The target is the two-component response regulator ARR22 from Phaseoleae.

Target sequence: MEGQSSNKRKAIAEPEWDYEFSALVVEEDADVRMAHKEILTLVGARTCDTVGNGQEAVNLHLNGKTFDLILMDFDMPGGDGFVTTNKLRSMGVHSLILSVSGPCSQDTVQRFLKEIPIDGHYIKPLTVQMLQEALQKLNLKP

Starting minibinder sequence: SIEEQIKELQERLLQIMSEEVPPHSDKATNPDLSPEEKKAALDALKEFQKEIKGLVSQIKALKEKLNQ

Modelled complex:
């Protein structure tokens, strides 16, 4: 099975350290922001930009930057991650957007998935398994 | 060497993220577990988050020292 489907299957079946994607981390806490960048780099991000708030994420896109994957912190004050996700989608951003937060109820996670145009939600700390799942979703996104 | 110390910290970070956190993360999100079991998993995740932040801080400090 080659072509479009093999592209997805090849990436899933043979995850390699040279698996290339671009990432953006949107996270207010400097230590968490750098931890997420380090982990993304270790699992194969070709580039990983970091910003400390939603407005900076919007500004990157206004300046023509694009990303395959966005890690969006939902612990930022004032619902900044929620607002930013909606704003990016309204701007036509089609990146895989994965929200992250401290532990929260499954009802809360289900509300996020229904009400905010994210592609998934993970609790902190991120795991290699979560990132590998994200890469599988990236290859499936049209 | 400083480079070896950085590599060892990165290896510990990957070990935590690939082997030690996942069982607790799985329990914390499992709807079939009791509140007590979920709380224990959540407490473990909180402690691992502290260790991860410490490792990243140490890696950053060593990288800065290497550039001096």
């Amino acid at each position: 099975m080659e072509g479009q489907s093999s592209n997805k299957r090849k990436a899933i079946a043979e995850p390699e350290w040279d698996y290339e994607f671009s990432a953006l981390v949107v996270e207010e806490d400097a230590d968490v922001r750098m931890a997420h960048k380090e982990i993304l780099t270790l699992v194969g991000a070709r580039t990983c930009d970091t910003v400390g708030n939603g407005q900076e994420a919007v500004n990157l896109h206004l300046n023509g930057k694009t990303f395959d994957l966005i890690l969006m912190d939902f612990d930022m004050p004032g619902g900044d991650g929620f607002v930013t996700t909606n704003k990016l989608r309204s701007m036509g951003v089609h990146s895989l957007i994965l929200s992250v937060s401290g532990p929260c109820s499954q009802d809360t996670v289900q509300r996020f998935l229904k009400e905010i145009p994210i592609d998934g939600h993970y609790i902190k700390p991120l795991t290699v398994q979560m990132l590998q799942e994200a890469l599988q979703k990236l290859n499936l996104k049209p | 060497s400083i480079e070896e110390q950085i590599k060892e910290l990165q290896e510990r970070l990957l070990q935590i993220m690939s082997e030690e956190v996942p069982p607790h993360s799985d329990k914390a999100t499992n709807p079939d577990l009791s509140p007590e079991e979920k709380k224990a998993a959540l407490d473990a995740l909180k402690e691992f988050q502290k260790e991860i932040k410490g490792l990243v801080s140490q890696i950053k400090a060593l990288k800065e020292k290497l550039n001096q």

All structures and effects described here are computed predictions, with nothing measured in a laboratory.

## Variant 1: D26F, Q49E

Together, D26F and Q49E have a positive predicted effect. Binder Gln49, in helix 3, rests on target Pro125, whereas the new glutamate only grazes target Val32 and Lys124. Its negative charge may suit that lysine, but neither substitution is tested alone. Position 26, in helix 2, makes no lasting contact before or after. Both substitutions are kept, and this design becomes the template, the current best on which variants are built.

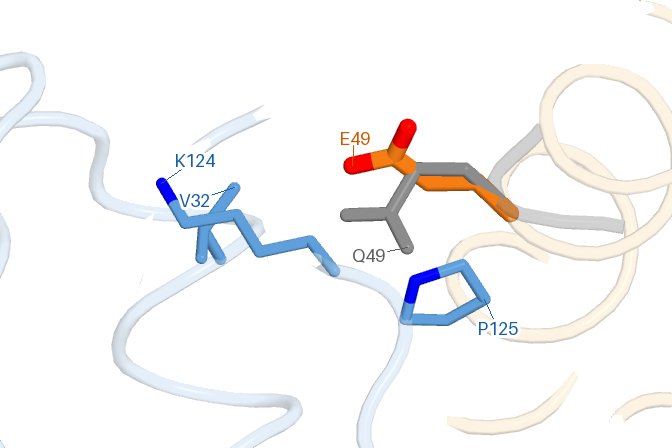
Q49E near target Val32, Lys124 and Pro125, with the old side chain gray, the new one orange and target residues blue. Each close-up shows one of several predicted models, with close polar atoms joined by dashes; the text goes by what most predictions agree on, which may be fewer bonds.

## Variant 2: P22N, V56L

With P22N and V56L, the modelled interaction gets much weaker. In the template, binder Pro22 lies against target Thr127, and binder Val56 fits against target Met34, Ala35 and Glu38. A longer leucine might crowd this helical surface, although the variant has no reliable pose to show it.

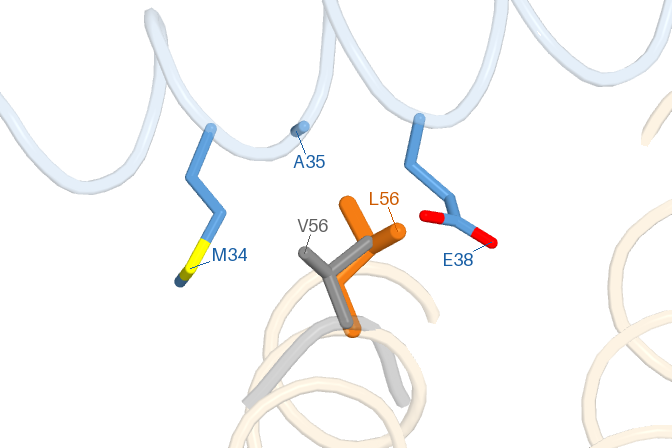
V56L overlaid on the template pose, beside target Met34, Ala35 and Glu38.

## Variant 3: L14A, P22N, P23K

The L14A, P22N, P23K variant is a far poorer predicted binder than the template. Shortening Leu14 in helix 1 removes its hydrophobic contact with target Leu42, and the binder sits differently. Its Asn22 hydrogen-bonds to the backbone of target Val128 and Gln129, while its Lys23 finds no regular partner. The new bonds apparently do not compensate for the altered packing.

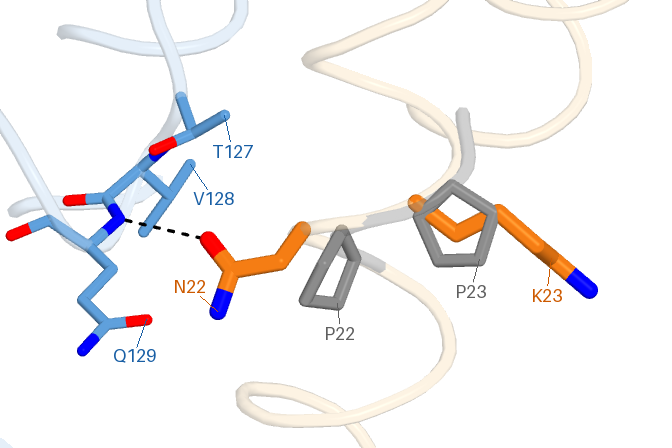
P22N and P23K near target Thr127, Val128 and Gln129, with the template superposed on the new pose.

## Variant 4: A28M, S57A

The combination of A28M and S57A is predicted to be neutral. Methionine in helix 2 reaches target Ile123, which the alanine does not engage, and position 57 in helix 3 stays out of the interface. Added hydrophobic contact brings no evident gain here, and neither substitution is kept.

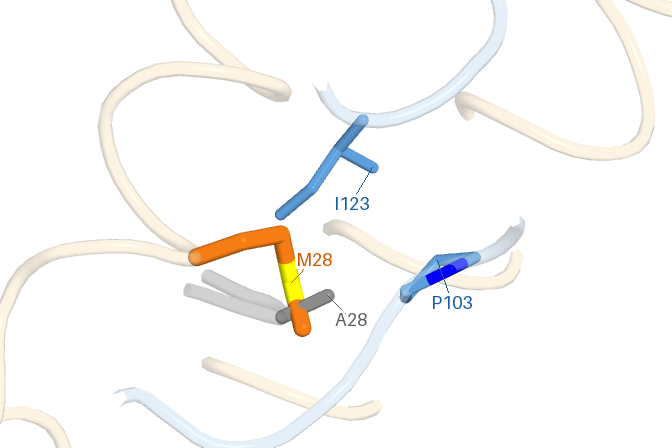
A28M with target Pro103 and Ile123.

## Variant 5: L14H, S57F, K60M

When L14H, S57F and K60M are introduced, the modelled interface deteriorates sharply. The template's Leu14 meets target Leu42, its Lys60 leans on target Met34, and its Ser57 has no stable partner. The more polar histidine may be a poor match for a leucine surface, but the variant cannot be placed with confidence.

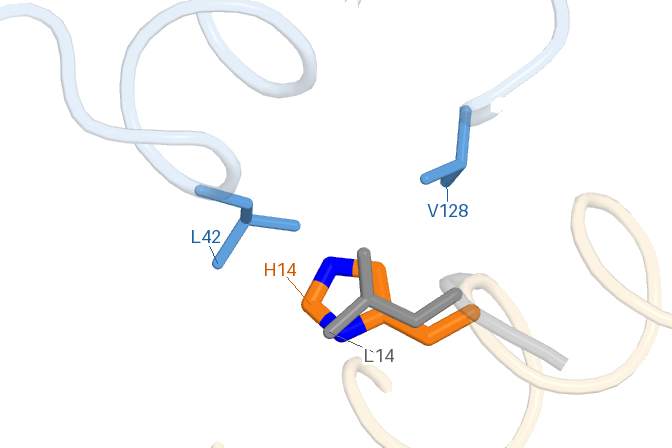
L14H overlaid on the template pose, beside target Leu42 and Val128.

## Variant 6: Q10K, A61K

For Q10K with A61K, the predicted effect is negative. Binder Gln10, in helix 1, hydrogen-bonds to target Glu38 and lies against target Leu42. Lysine only brushes Glu38 despite its complementary charge, and position 61 remains out of contact. Binder Val56 and Ile59 also lose Glu38, and binder Met17 loses target Thr127. The fit of the glutamine may matter more here than charge.

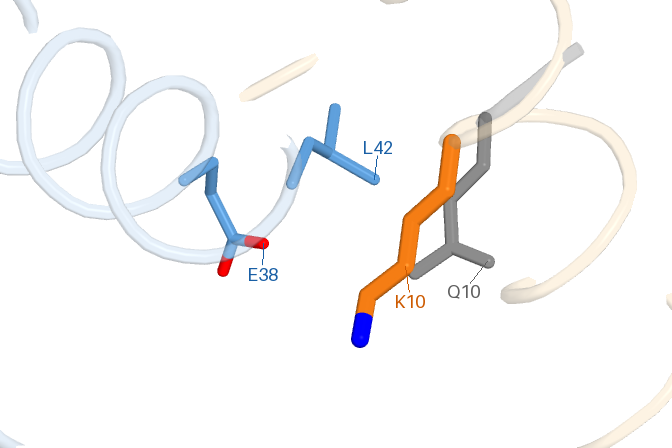
Q10K with target Glu38 and Leu42.

## Variant 7: M17N, S25Y

Pairing M17N with S25Y is predicted to be strongly deleterious. Binder Met17, in the loop after helix 1, contacts target Ile39, Thr127 and Val128 and shares a main-chain hydrogen bond with Val128. Binder Ser25 skims target Ile123 and Met130. Asparagine may sacrifice nonpolar packing, or tyrosine may be too bulky, but no dependable pose emerges to distinguish these explanations.

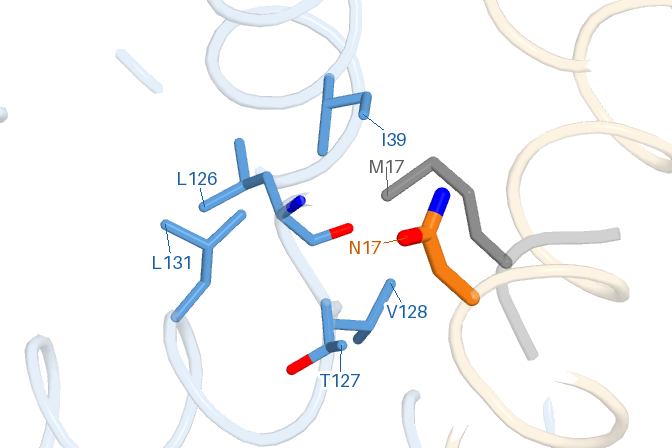
M17N among target Ile39, Leu126, Thr127, Val128 and Leu131.

## Variant 8: L14S, V56E

Substitutions L14S and V56E give a poorer predicted binder. Neither new side chain holds a contact, so the packing of binder Leu14 on target Leu42 and of binder Val56 on target Met34, Ala35 and Glu38 disappears, and the pose changes. Polar groups probably suit these patches less well, and the glutamate may be repelled by Glu38.

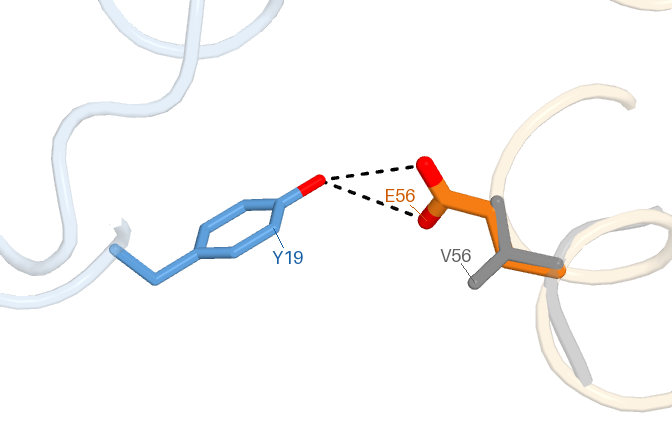
V56E and target Tyr19, with the template superposed on the new pose.

## Variant 9: A28P, L45E

With A28P and L45E, the modelled interface deteriorates greatly. The template's Leu45, in helix 3, covers the nonpolar ring of target Pro125, where a carboxylate would probably be costly to bury. Binder Ala28 makes no persistent contact, but proline could distort helix 2. Either change might explain why the variant's placement is uncertain.

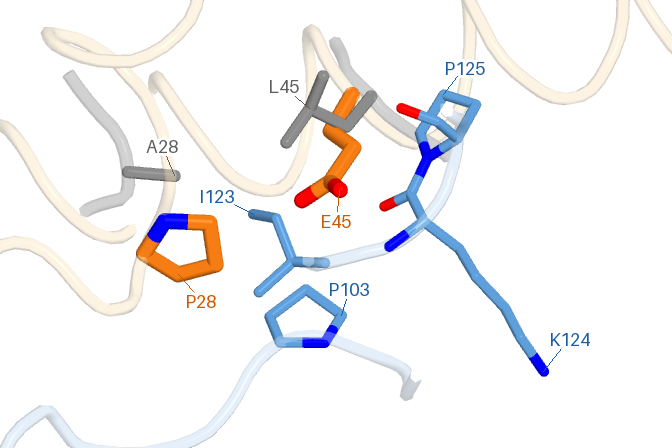
L45E and A28P overlaid on the template pose, near target Pro103, Ile123, Lys124 and Pro125.

## Variant 10: Q10Y, I52D, V56A

The predicted effect of Q10Y, I52D and V56A is strongly negative. No trustworthy pose remains, so the explanation rests on the template. Tyrosine replaces the amide bonded to target Glu38, aspartate puts a charge where binder Ile52 meets target Pro125, and alanine offers less surface to target Met34, Ala35 and Glu38. Any of these could contribute.

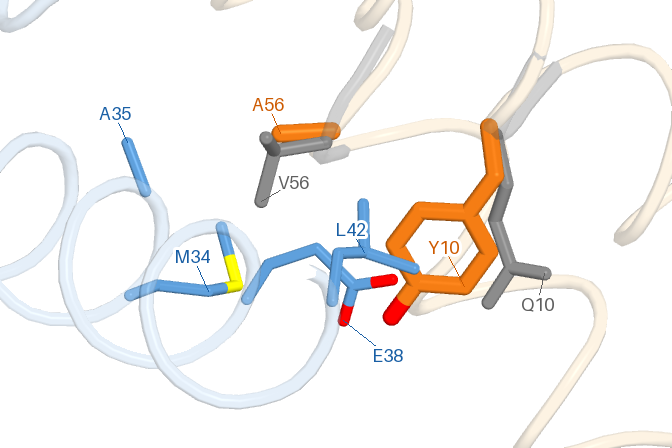
V56A and Q10Y overlaid on the template pose, near target Met34, Ala35, Glu38 and Leu42.

## Variant 11: L14I, L45A, I52L

Combining L14I, L45A and I52L makes the modelled interaction much weaker, with no well-defined pose. In the template, Leu14 contacts target Leu42, while Leu45 and Ile52 share target Pro125. All the replacements are nonpolar, which suggests that size and branching matter as well as hydrophobicity at one or more of these sites.

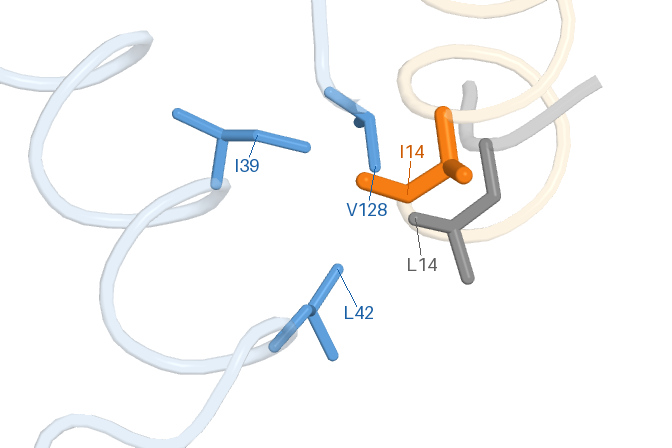
L14I with target Ile39, Leu42 and Val128.

## Variant 12: M17E, T29I, K63Y

The set M17E, T29I and K63Y is predicted to be highly deleterious, and the pose is unresolved. Glutamate would bring a charge beside nonpolar target Ile39 and Val128, and isoleucine enlarges the helix 2 residue resting on target Ile123. Tyrosine cannot reproduce the salt bridge between binder Lys63 and target Glu38. The individual costs cannot be separated.

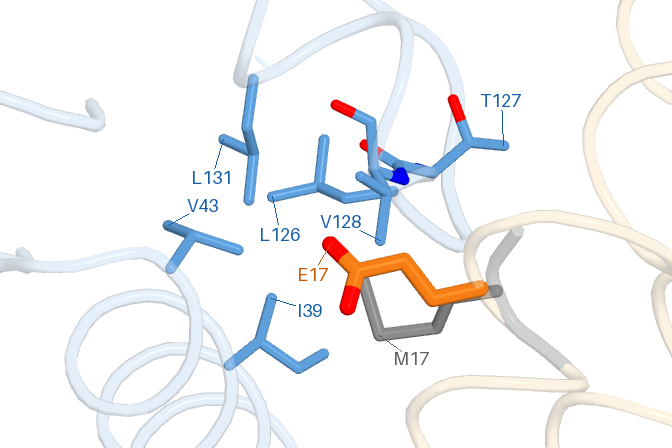
M17E overlaid on the template pose, among target Ile39, Val43, Leu126, Thr127, Val128 and Leu131.

## Variant 13: T29K, E49D

The variant carrying T29K and E49D is a much poorer predicted binder. Binder Thr29 sits against target Ile123, whereas lysine only skims target Gln106 and Ile123. The shorter aspartate trades faint contact with target Val32 and Lys124 for faint contact with Pro125. Binder Lys53 and Lys60 also lose target Asp31 and Met34, respectively, suggesting that helix 3 is less well seated.

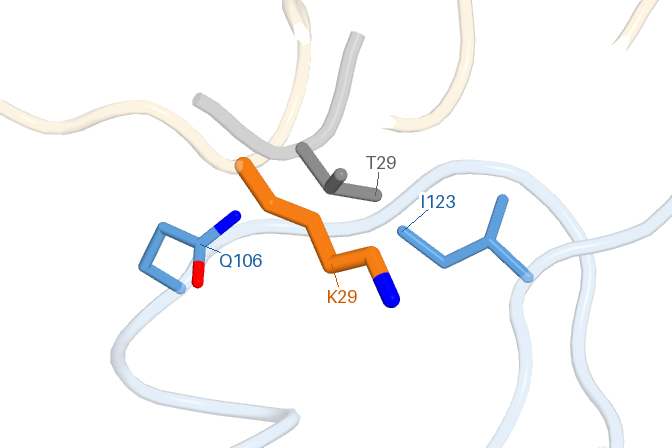
T29K with target Gln106 and Ile123.

## Variant 14: Q10I, S18E, I52F

After Q10I, S18E and I52F, the modelled interface deteriorates severely. Isoleucine cannot keep the hydrogen bond to target Glu38. Binder Glu18 contacts target Arg9 and Val128 but lacks the serine's backbone hydrogen bond to target Gln129, and binder Phe52 lies on target Ala35 and Ile39 instead of Pro125.

As the pose shifts, binder Thr29 gains target Pro103 and binder Lys60 gains Glu38. However, binder Leu14, Pro22 and Leu45 lose target Leu42, Thr127 and Pro125, respectively, and these losses seem to outweigh the gains.

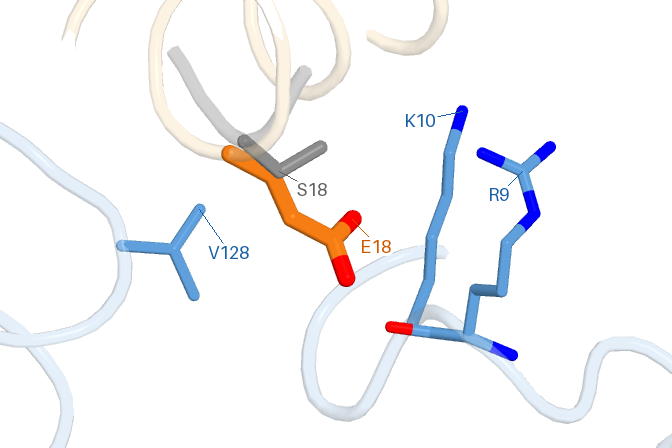
S18E near target Arg9, Lys10 and Val128, with the template superposed on the new pose.

## Variant 15: L42F, E49V

L42F and E49V, both in helix 3, have a large negative predicted effect. Phenylalanine may be too large for the spot where binder Leu42 meets target Pro103, and valine removes the negative charge near target Lys124. Both readings are tentative, since the variant is not reliably positioned.

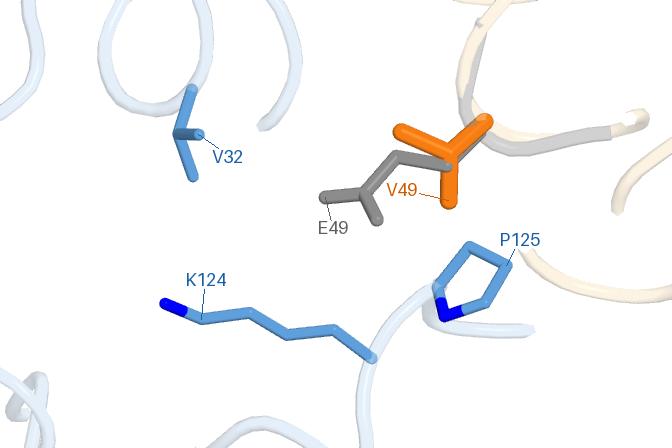
E49V overlaid on the template pose, beside target Val32, Lys124 and Pro125.

## Variant 16: T29V, E49V, K53R

With T29V, E49V and K53R, the modelled interaction becomes far weaker and the pose uncertain. T29V removes a hydroxyl beside target Ile123, and K53R keeps a positive charge beside target Asp31. As these changes are fairly conservative, suspicion falls on E49V, shared with the preceding variant, although it is never tested alone.

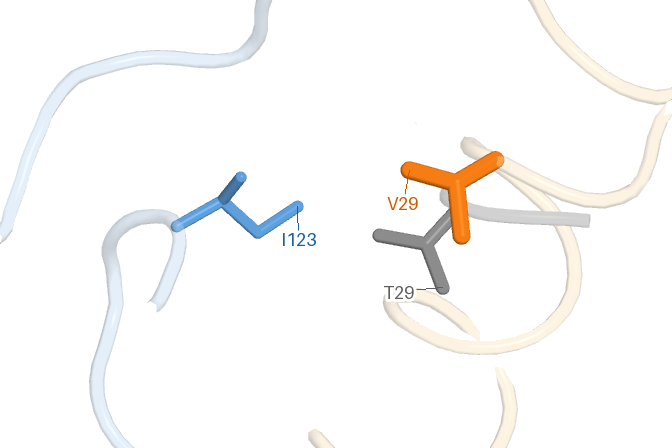
T29V overlaid on the template pose, beside target Ile123.

## Variant 17: L13K, A28M, K60S

Introducing L13K, A28M and K60S is predicted to be very deleterious, leaving no credible pose. Binder Leu13, in helix 1, lightly contacts target Glu38, Ile39 and Leu42, a partly nonpolar surface that may disfavor lysine. Serine is probably too short to replace binder Lys60 against target Met34. A28M, earlier part of a neutral pair, is a less likely cause.

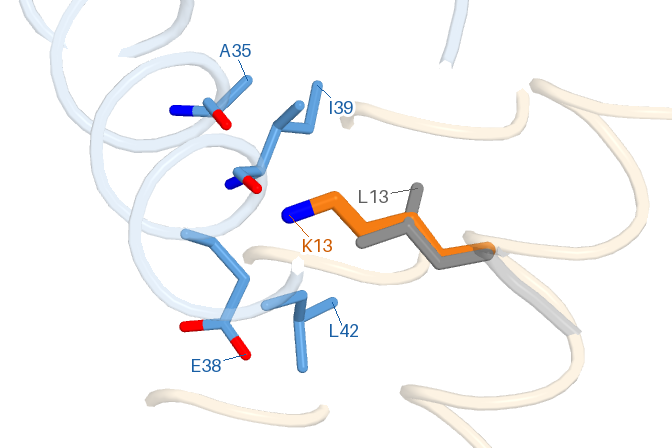
L13K overlaid on the template pose, near target Ala35, Glu38, Ile39 and Leu42.

## Variant 18: M17S, P22N, P23K

The M17S, P22N, P23K variant is a far better predicted binder than the template. The new residues themselves touch little. Binder Ser17 gives up the methionine's packing and main-chain bond and just reaches target Gln129. Binder Asn22 leaves target Thr127 to graze Met130, and position 23 remains free.

The pose shifts, however. Binder Leu14 gains a backbone hydrogen bond to target Gln129, while binder Ser18 leaves target Val128, adds a hydrogen bond to Gln129 and settles against Met130. A small residue at position 17 may allow this rearrangement. P22N and P23K also occur in the much poorer variant 3, so their value may depend on having Ser17, retaining Leu14, or both. All three substitutions are kept.

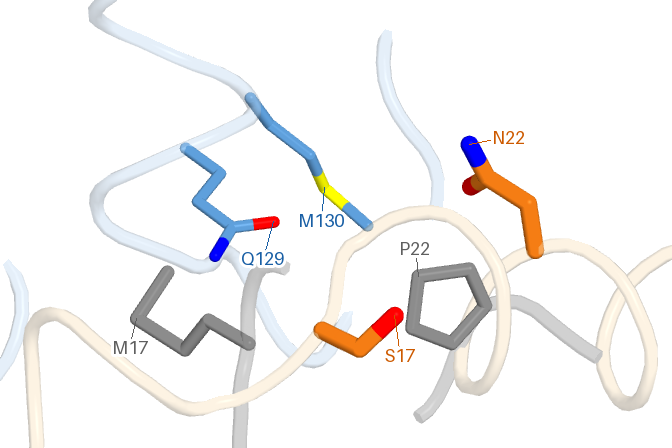
M17S and P22N near target Gln129 and Met130, with the previous template superposed on the new pose.

## Final design and target preferences

Variant 18 is the best design overall. It carries M17S, P22N, P23K, D26F and Q49E, has a confidently modelled interface, and is a far better predicted binder than the starting design.

Final sequence: SIEEQIKELQERLLQISSEEVNKHSFKATNPDLSPEEKKAALDALKEFEKEIKGLVSQIKALKEKLNQ

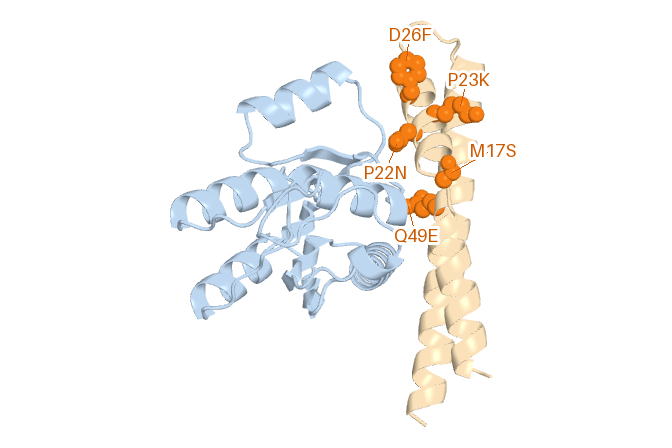
The final complex, with the target pale blue, the binder pale orange and side chains that differ from the start as orange spheres.

The predictions favor a binder that spans the target helix bearing Glu38 and the stretch from Ile123 to Met130. Because substitutions always come in groups, the preferences at single positions are inferences.

Aliphatic side chains of the original shape appear to form the core: binder Leu45 and Ile52 on target Pro125, binder Leu42 on target Pro103, binder Val56 on target Met34 and Ala35, and binder Leu13 and Leu14, which in the final pose meet target Leu42 and Val128, respectively.

Around this core, the models favor an amide at binder position 10 and lysine at 63 to pair with target Glu38, lysines at 53 and 60 beside target Asp31 and Met34, glutamate at 49 and a compact threonine at 29. Near target Gln129 and Met130, they favor small serines at binder positions 17 and 18, accompanied by Asn22 and Lys23.

The predictions argue against charging, trimming or reshaping the aliphatic core, giving up the polar bonds to target Glu38, or adding contacts elsewhere at the expense of packing on target Pro125.